# Fitting an antibody to a charged face of a stress-response A/B barrel protein

How do you grip a surface where positive and negative side chains sit close together, with small hydrophobic patches among them? Burying a charge costs hydration, and a group that attracts one neighbour may repel the next. That is the problem an antibody Fv faces at this largely helical site on a stress-response A/B barrel domain-containing protein.

Target: MAILHTIIFKAKADVKQEEVEKVLKALGDLGKVIPNLSNYKCGTNFSDRSKGFTHSFQVEVPDKDALQVYQVHPEHVRVRDTMLKPIAEDLLCIDYEF

Starting design: VH: EVQLVESGGGLVQPGGSLRLSCAASGFSISREIIHWVRQAPGKGLEWIGEIDPFFNFKNVHEKFKDRFTISVDKAKNSAYLQMNSLRAEDTAVYYCTRSGYIGSDFGGFDVWGQGTLVTVSS VL: DIQLTQSPSSLSASVGDRVTITCRASESVTLAGYTYLQWYQQKPGKAPKLLIYAASNLQSGVPSRFSGSGSGTDFTLTISSLQPEDFATYYCQQSVNGFTFGQGTKLEIK

A model of the two together, with the target as the first chain:
């Protein structure tokens, strides 16, 4: 069964939207170098029911082994740690099979 | 100022369990990566695993995954290493240490505790 | 795992000597323009101390007689004029894919 990997995060108050968009683009571009990623989506939240969370991105992987490959992949780790972490105040991850 | 202090080491019999603690002071672990590294007497350094509380991410080396677990308690500003099914070859000094997460200094361990000795012997 | 092999395993040197220690990785430790190779000093009974990060960057508080160079798979730590406090064991470490250490190089007084 495929897995949907979803991140919901709260951007820091002093970070401009264009900076967040650069990070979201870099996360999407990981599909060019990490195998078995598909259907990347991201966006800016417009709901008032989100407890202050501002953005989300998601990607599909075929199974839990592929999710592990993604999570520990050096290119993902670099983007996560040097781009996402500096602009994010808080973050949630939801993974489910479909 | 910035400090990591390990505790919980001691003598344990083969097959036993032990939990090590790593208390941080002078900084918050909630945005840092904490690692466990061990050194058997007279031997080199061996990485065990890491925990990043911000991403709720942990990565334990395959050698240890079935016996060792890393956790964090943000409220106590502490990380833990749970060791189960201990063997004689697990006898070592255990360190906790911190790494950077930005740019070219990622993975450099810039703050180390003093270490805590675990001896696994009958 | 990426294996790191240090040379020599041990050496004896005199105060004032220039000392060179090498570290060879089984796979490149350079990724996307960054080099994930560190050097540590460890004295008996003490925790390791970070000397060099990213192959060539001197950690704050480390004397300028220490320097690092290299890229890809081949790296060098140099001590330009050995001091009495430099007799220790030195380790290289990679962080590009997991974390591994070299076997160490023991530097002894001649």
């Amino acid at each position: 069964m495929a897995i949907l990997h979803t991140i919901i995060f709260k951007a820091k108050a002093d970070v401009k939207q264009e900076e967040v968009e650069k990070v979201l683009k870099a996360l999407g571009d990981l599909g060019k170098v990490i195998p078995n990623l598909s259907n990347y989506k991201c966006g800016t939240n417009f709901s008032d029911r989100s407890k202050g969370f501002t953005h989300s991105f998601q990607v599909e992987v075929p199974d839990k082994d592929a999710l592990q490959v993604y999570q520990v992949h050096p290119e993902h780790v670099r983007v996560r740690d040097t781009m996402l972490k500096p602009i994010a105040e808080d973050l949630l991850c939801i993974d489910y099979e479909f | 100022e910035v400090q990591l202090v390990e505790s919980g080491g001691g003598l344990v019999q083969p097959g036993g369990s032990l939990r090590l603690s790593c208390a941080a002071s002078g900084f918050s672990i909630s945005r840092e990566i904490i690692h466990w590294v061990r050194q058997a007497p007279g031997k080199g350094l061996e990485w065990i695993g890491e925990i990043d509380p911000f991403f709720n991410f942990k990565n334990v080396h395959e050698k240890f995954k079935d016996r060792f677990t890393i956790s964090v308690d943000k409220a106590k500003n502490s990380a833990y290493l749970q060791m189960n099914s201990l063997r004689a070859e697990d006898t070592a000094v255990y360190y906790c240490t911190r790494s950077g997460y930005i740019g070219s200094d990622f993975g450099g361990f810039d703050v180390w505790g003093q270490g805590t000795l675990v001896t696994v012997s009958s | 795992d990426i294996q790191l092999t240090q040379s020599p395993s041990s050496l004896s040197a005199s105060v004032g000597d220039r000392v060179t220690i090498t570290c060879r990785a089984s796979e490149s430790v350079t990724l996307a323009g960054y080099t994930y190779l560190q050097w540590y000093q460890q004295k008996p009974g003490k925790a390791p101390k970070l000397l060099i990060y990213a192959a060539s960057n001197l950690q704050s508080g480390v004397p300028s007689r220490f320097s690092g160079s290299g890229s890809g798979t081949d790296f060098t730590l140099t001590i330009s004029s050995l001091q009495p406090e430099d007799f220790a064991t030195y380790y290289c470490q990679q962080s590009v894919n997991g974390f591994t250490f070299g076997q160490g190089t023991k530097l002894e007084i001649k």

Every structure and binding outcome here is computed, not measured. Numbering runs sequentially along each chain rather than following an antibody scheme. Each variant is compared with the working design, meaning the best so far.

## 1. Heavy-chain Asp52 to Tyr, light-chain Tyr36 to Ile

Note on this pair: predicted binding goes down sharply. Heavy-chain Asp52 forms a salt bridge with target Lys85, despite lying near target Asp81, while light-chain Tyr36 grazes target Arg78. The variant has no reliable pose. Losing the bridge is a plausible cause, but the replacements cannot be judged separately, and neither is kept.

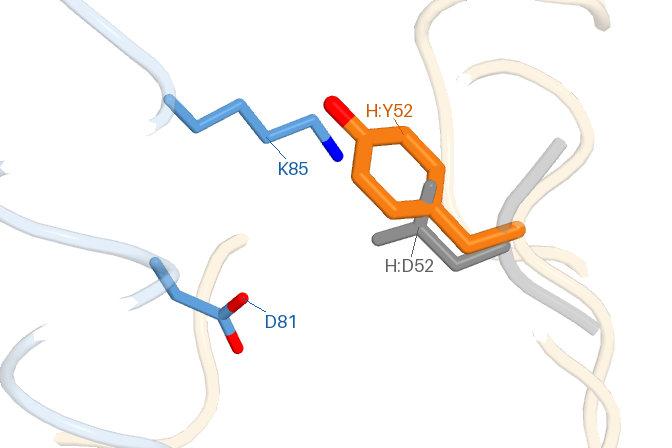
Heavy-chain Asp52 to Tyr, laid onto the earlier pose, with the old side chain gray, the new one orange, and target Asp81 and Lys85 blue. Here and below, any dashes link polar atoms that lie close in one sampled model; some don't hold up in repeat predictions, and the text doesn't count them.

## 2. Light-chain Val96 to Asp

Think of this replacement as a downgrade to predicted binding. The valine only brushes target Pro74, and the variant cannot be placed with confidence. An unpartnered carboxylate may be costly here, though so faint a contact explains little. The starting design stays.

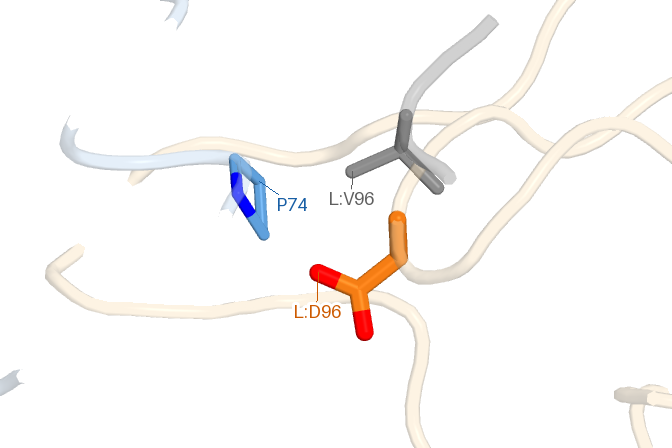
Light-chain Val96 to Asp beside target Pro74.

## 3. Heavy-chain Arg31 to Leu and Ile102 to Glu

Should these replacements be adopted, the target is expected to be held far more weakly. Heavy-chain Arg31 hydrogen-bonds to the target backbone at Lys85 and Ala88, which a leucine side chain cannot do. Heavy-chain Ile102 skims target Asp81 and Thr82, where glutamate could meet repulsion. Either might matter, but no dependable pose emerges. Both are dropped.

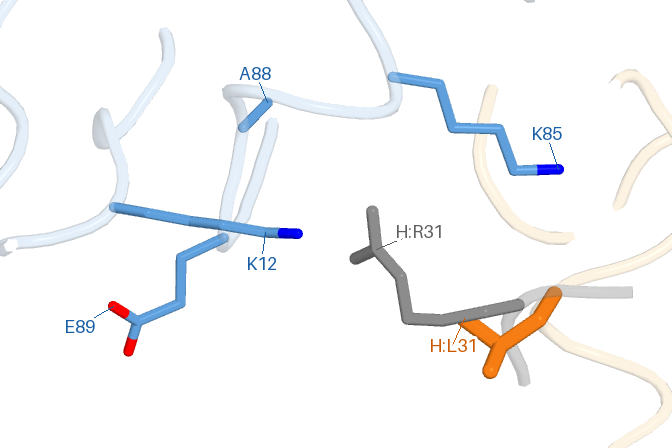
Heavy-chain Arg31 to Leu with target Lys12, Lys85, Ala88 and Glu89.

## 4. Heavy-chain Phe57 to Val, light-chain Tyr36 to Ile

Note on these replacements: modelled binding goes down. Heavy-chain Phe57 rests against target Val72, and light-chain Tyr36 just reaches target Arg78. Smaller, branched side chains may fall short of those surfaces, although the new geometry is uncertain and neither change is isolated. Both rings stay.

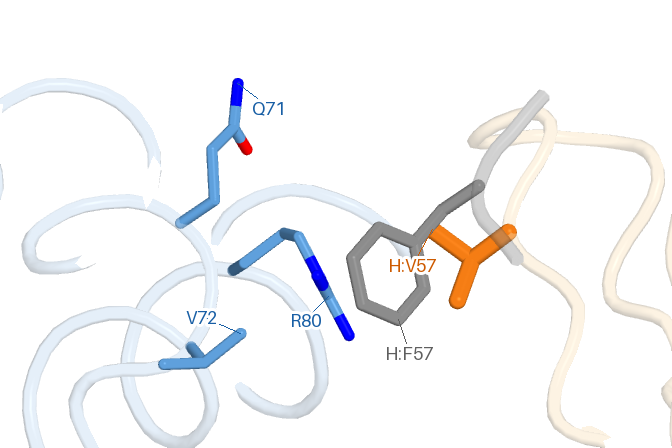
Heavy-chain Phe57 to Val with target Gln71, Val72 and Arg80.

## 5. Light-chain Tyr34 to Met and Val96 to Asp

Think of this pair as an upgrade to predicted binding. Methionine lies against target Arg78 as tyrosine does, and light-chain position 96 still only grazes target Pro74. The differences appear elsewhere: heavy-chain Asp52 gains a salt bridge with target Arg80, and heavy-chain Tyr101 shifts from target Lys85 to Arg78 and Thr82.

Since the aspartate alone does worse in variant 2, flexible methionine may be letting the interface settle differently, perhaps in concert with it. Both replacements enter the working design.

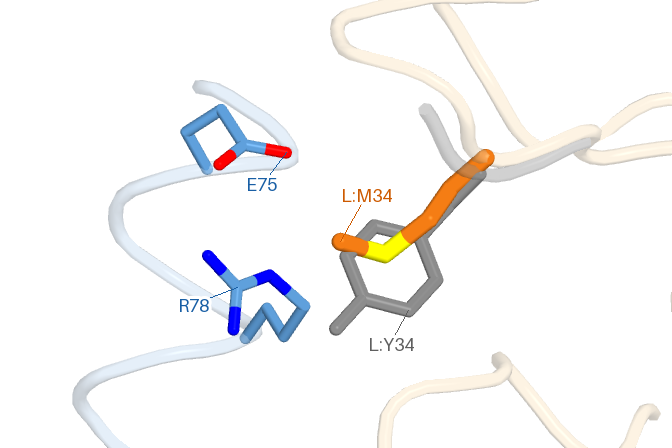
Light-chain Tyr34 to Met near target Glu75 and Arg78, with the old binder laid onto the new pose.

## 6. Heavy-chain Lys58 to Val

Should valine be adopted here, the target is predicted to be held much more weakly. The lysine has no persistent contact with the target, and the variant's placement is unresolved, so contacts do not explain the loss. An effect on the shape of CDR-H2 is one possibility. Lysine stays.

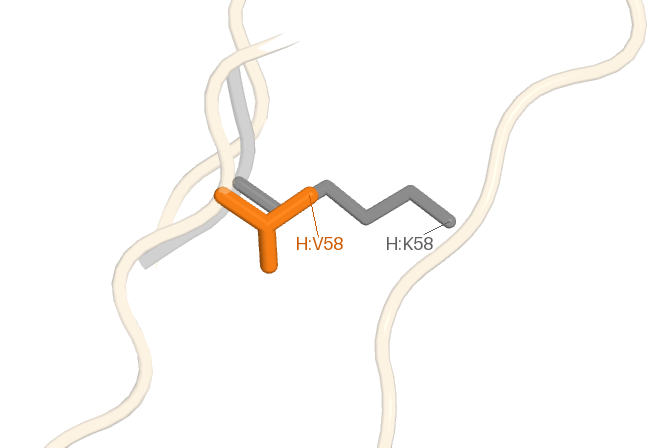
Heavy-chain Lys58 to Val, with no target residue close enough to draw.

## 7. Heavy-chain Arg31 to Tyr

Note on this replacement: computed binding falls steeply. Arginine donates hydrogen bonds to the target backbone at Lys85 and Ala88, while the tyrosine variant finds no convincing pose. With arginine changed on its own, we can infer that these bonds probably outweigh any repulsion from nearby target Lys12. Arginine is retained.

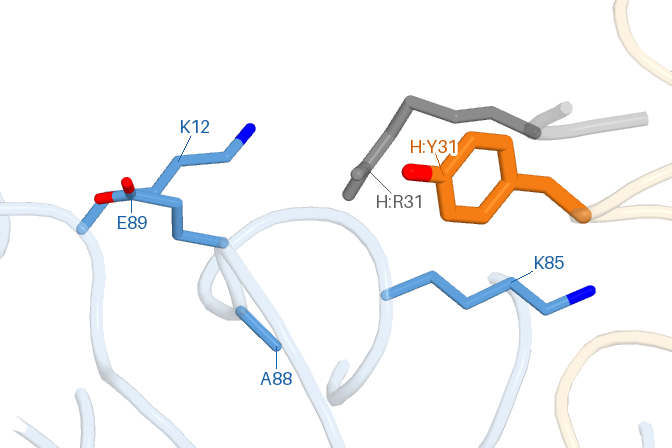
Heavy-chain Arg31 to Tyr with target Lys12, Lys85, Ala88 and Glu89.

## 8. Heavy-chain Ile33 to Asp

Think of this aspartate as an upgrade to modelled binding. Isoleucine makes only glancing contact with target Arg80, Asp81 and Lys85. The aspartate sits near the like charge of target Asp81, which hardly explains a gain, though the basic neighbours may compensate. Meanwhile, heavy-chain Arg31 adds backbone hydrogen bonds involving target Lys85 and Glu89, and light-chain Met34 loses its packing against target Arg78. The replacement is carried forward.

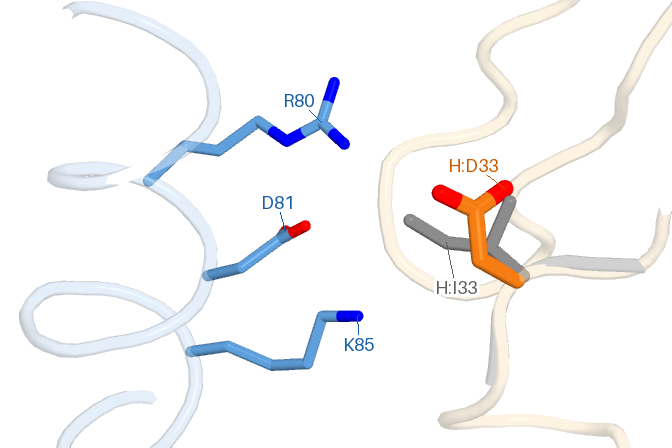
Heavy-chain Ile33 to Asp with target Arg80, Asp81 and Lys85.

## 9. Light-chain Met34 to Arg

Should arginine be adopted, the target is expected to be held more tightly. Methionine now scarcely reaches target Arg78. Arginine restores that packing and forms a salt bridge with target Glu75. Arginines can lie against each other despite their like charges, and the neighbouring carboxylate probably offsets the repulsion. It joins the working design.

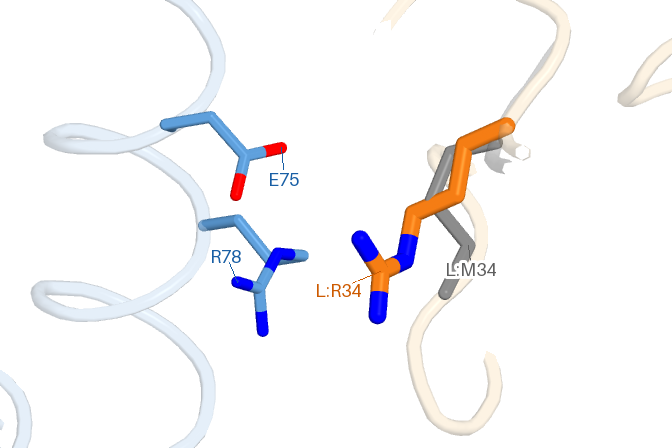
Light-chain Met34 to Arg with target Glu75 and Arg78.

## 10. Heavy-chain Ser104 to Asp

Note on this replacement: predicted binding stays about where it is. Serine brushes target Arg78, whereas aspartate forms a salt bridge with it. The attraction may only just repay the cost of stripping water from the charges. The working design is unchanged.

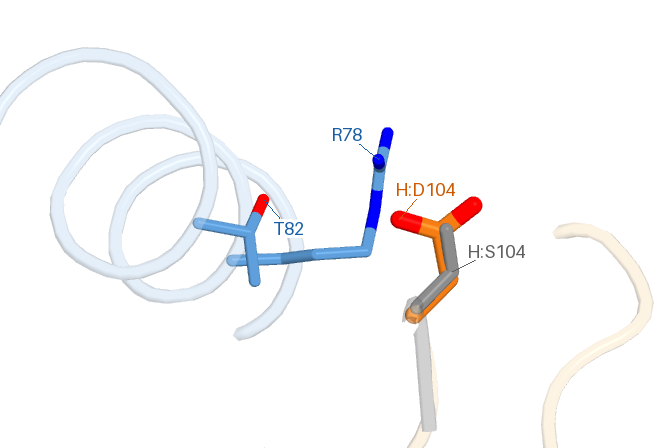
Heavy-chain Ser104 to Asp with target Arg78 and Thr82.

## 11. Heavy-chain Ser104 to Asp, light-chain Ala32 to Leu

Think of this combination as an upgrade to computed binding. The aspartate again pairs with target Arg78. Where alanine merely skims target Glu75, leucine settles against both Glu75 and Val33 of the target. Because the aspartate alone is neutral, leucine's added nonpolar contact is the likelier source of the gain, though the two could cooperate. Both are kept.

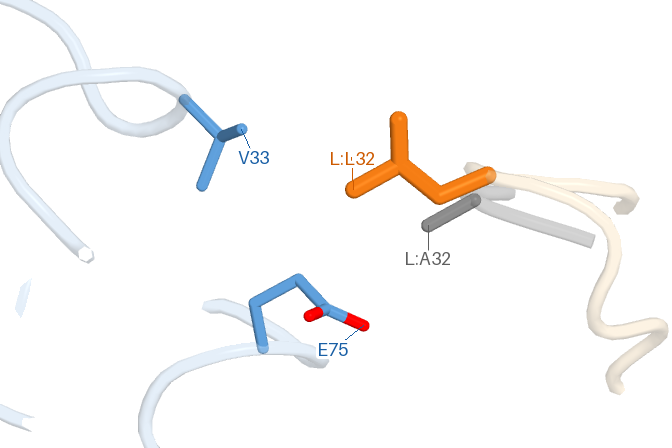
Light-chain Ala32 to Leu with target Val33 and Glu75.

## 12. Heavy-chain Gly100 to Val

Should this valine be adopted, the target is predicted to be held about equally tightly. Neither residue makes lasting contact with the target, so CDR-H3 seems to accommodate the extra bulk without using it. Glycine stays.

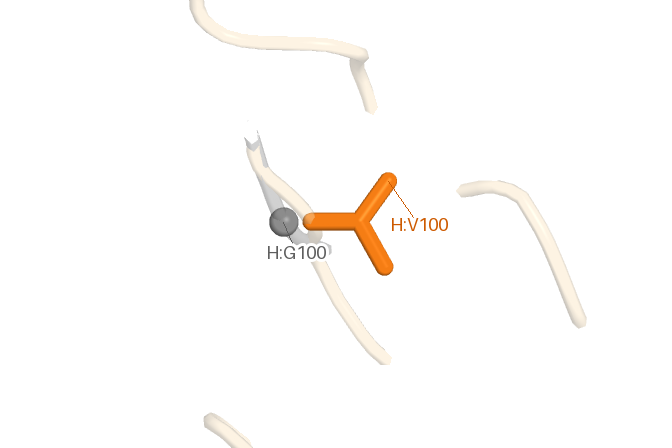
Heavy-chain Gly100 to Val, with no target residue near enough to show.

## 13. Heavy-chain Phe54 to Val

Note on this replacement: modelled binding goes down. The ring spreads across target Lys85, Ala88, Glu89, Asp90 and Leu91, of which valine reaches only Lys85. Heavy-chain Arg31 also loses a backbone hydrogen bond to that lysine. New packing, by heavy-chain Asp52 against target Arg80 and heavy-chain Phe55 against target Ile7, apparently cannot make up the difference. Phenylalanine stays.

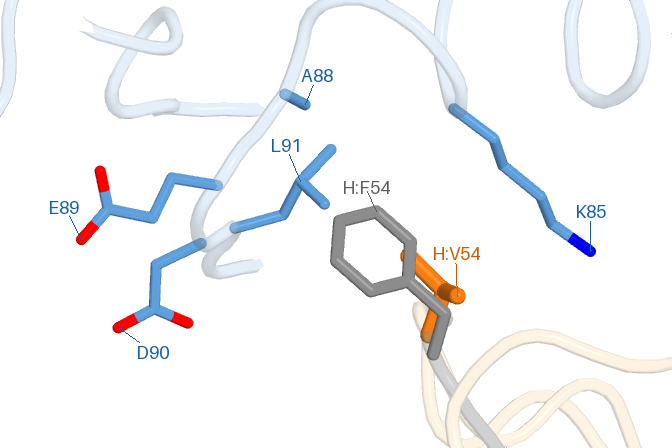
Heavy-chain Phe54 to Val with target Lys85, Ala88, Glu89, Asp90 and Leu91.

## 14. Light-chain Asp96 to Gly

Think of this glycine as neutral for predicted binding. Both residues only graze target Pro74, suggesting that the aspartate contributes little at this stage. The working design is left as it is.

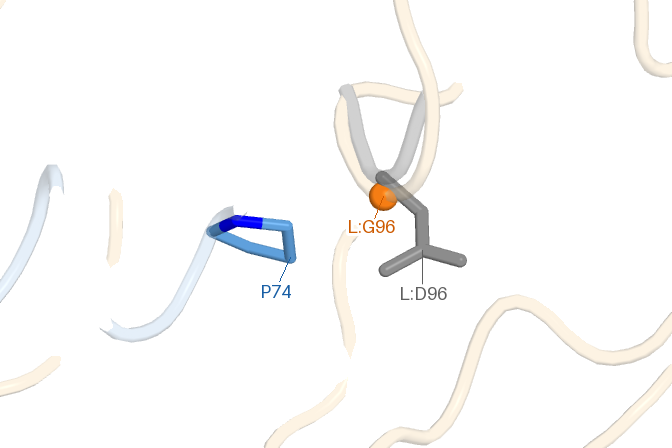
Light-chain Asp96 to Gly beside target Pro74.

## 15. Light-chain Arg34 to Leu and Asp96 to Ser

Should both be adopted, the target is expected to be held about as tightly. Leucine keeps the packing against target Arg78, shedding both the like-charge contact with it and the salt bridge to target Glu75. Serine, like aspartate, hardly meets target Pro74. The lost attraction and repulsion may cancel, though the paired change leaves that open. Neither is kept.

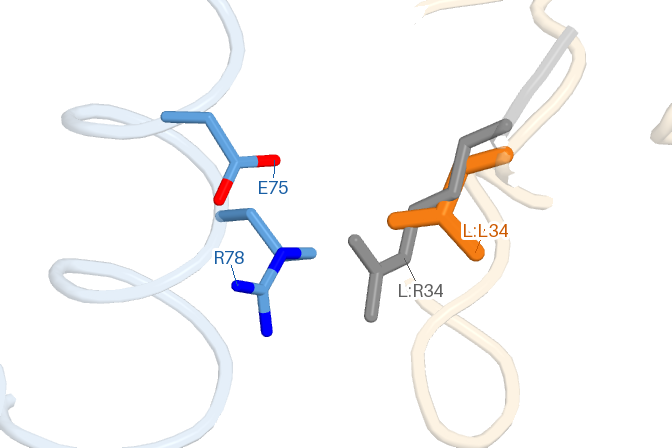
Light-chain Arg34 to Leu with target Glu75 and Arg78.

## What this target wants

The best design is variant 11, predicted to bind far better than the start. It carries heavy-chain Asp33 and Asp104 with light-chain Leu32, Arg34 and Asp96.

Final design: VH: EVQLVESGGGLVQPGGSLRLSCAASGFSISREDIHWVRQAPGKGLEWIGEIDPFFNFKNVHEKFKDRFTISVDKAKNSAYLQMNSLRAEDTAVYYCTRSGYIGDDFGGFDVWGQGTLVTVSS VL: DIQLTQSPSSLSASVGDRVTITCRASESVTLLGRTYLQWYQQKPGKAPKLLIYAASNLQSGVPSRFSGSGSGTDFTLTISSLQPEDFATYYCQQSDNGFTFGQGTKLEIK

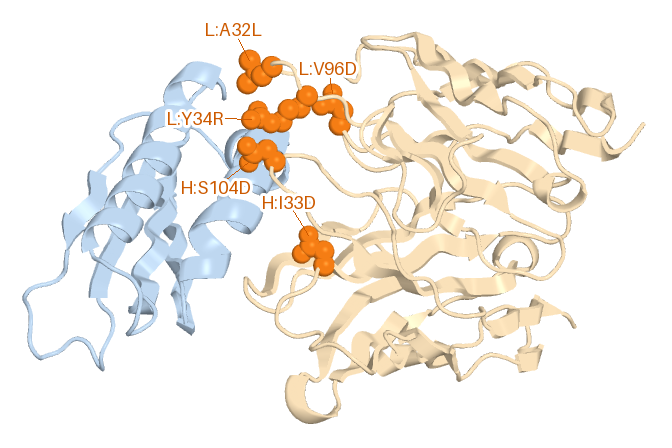
The final complex, with the target pale blue, the binder pale orange and side chains that differ from the start as orange spheres.

The predictions favor carboxylates at heavy-chain positions 33 and 52. In the final model, both form salt bridges with target Arg80 and Lys85, despite nearby Asp81. Beside them, heavy-chain Arg31 supplies hydrogen bonds to the target backbone, and heavy-chain position 54 does better with a broad aromatic ring. Heavy-chain Phe55, Phe57 and Tyr101 extend the packing, though none is tested alone.

On the light chain, the predictions favor a hydrophobic residue at position 32 long enough to reach target Val33, and a side chain at position 34 that lies against target Arg78, apparently with or without a charge.

They argue against shrinking heavy-chain Phe54, giving up heavy-chain Arg31, or assuming that a residue without steady contacts, such as heavy-chain Lys58, is free to change. Nor is an extra salt bridge a guaranteed gain: heavy-chain Asp104 alone leaves predicted binding about the same.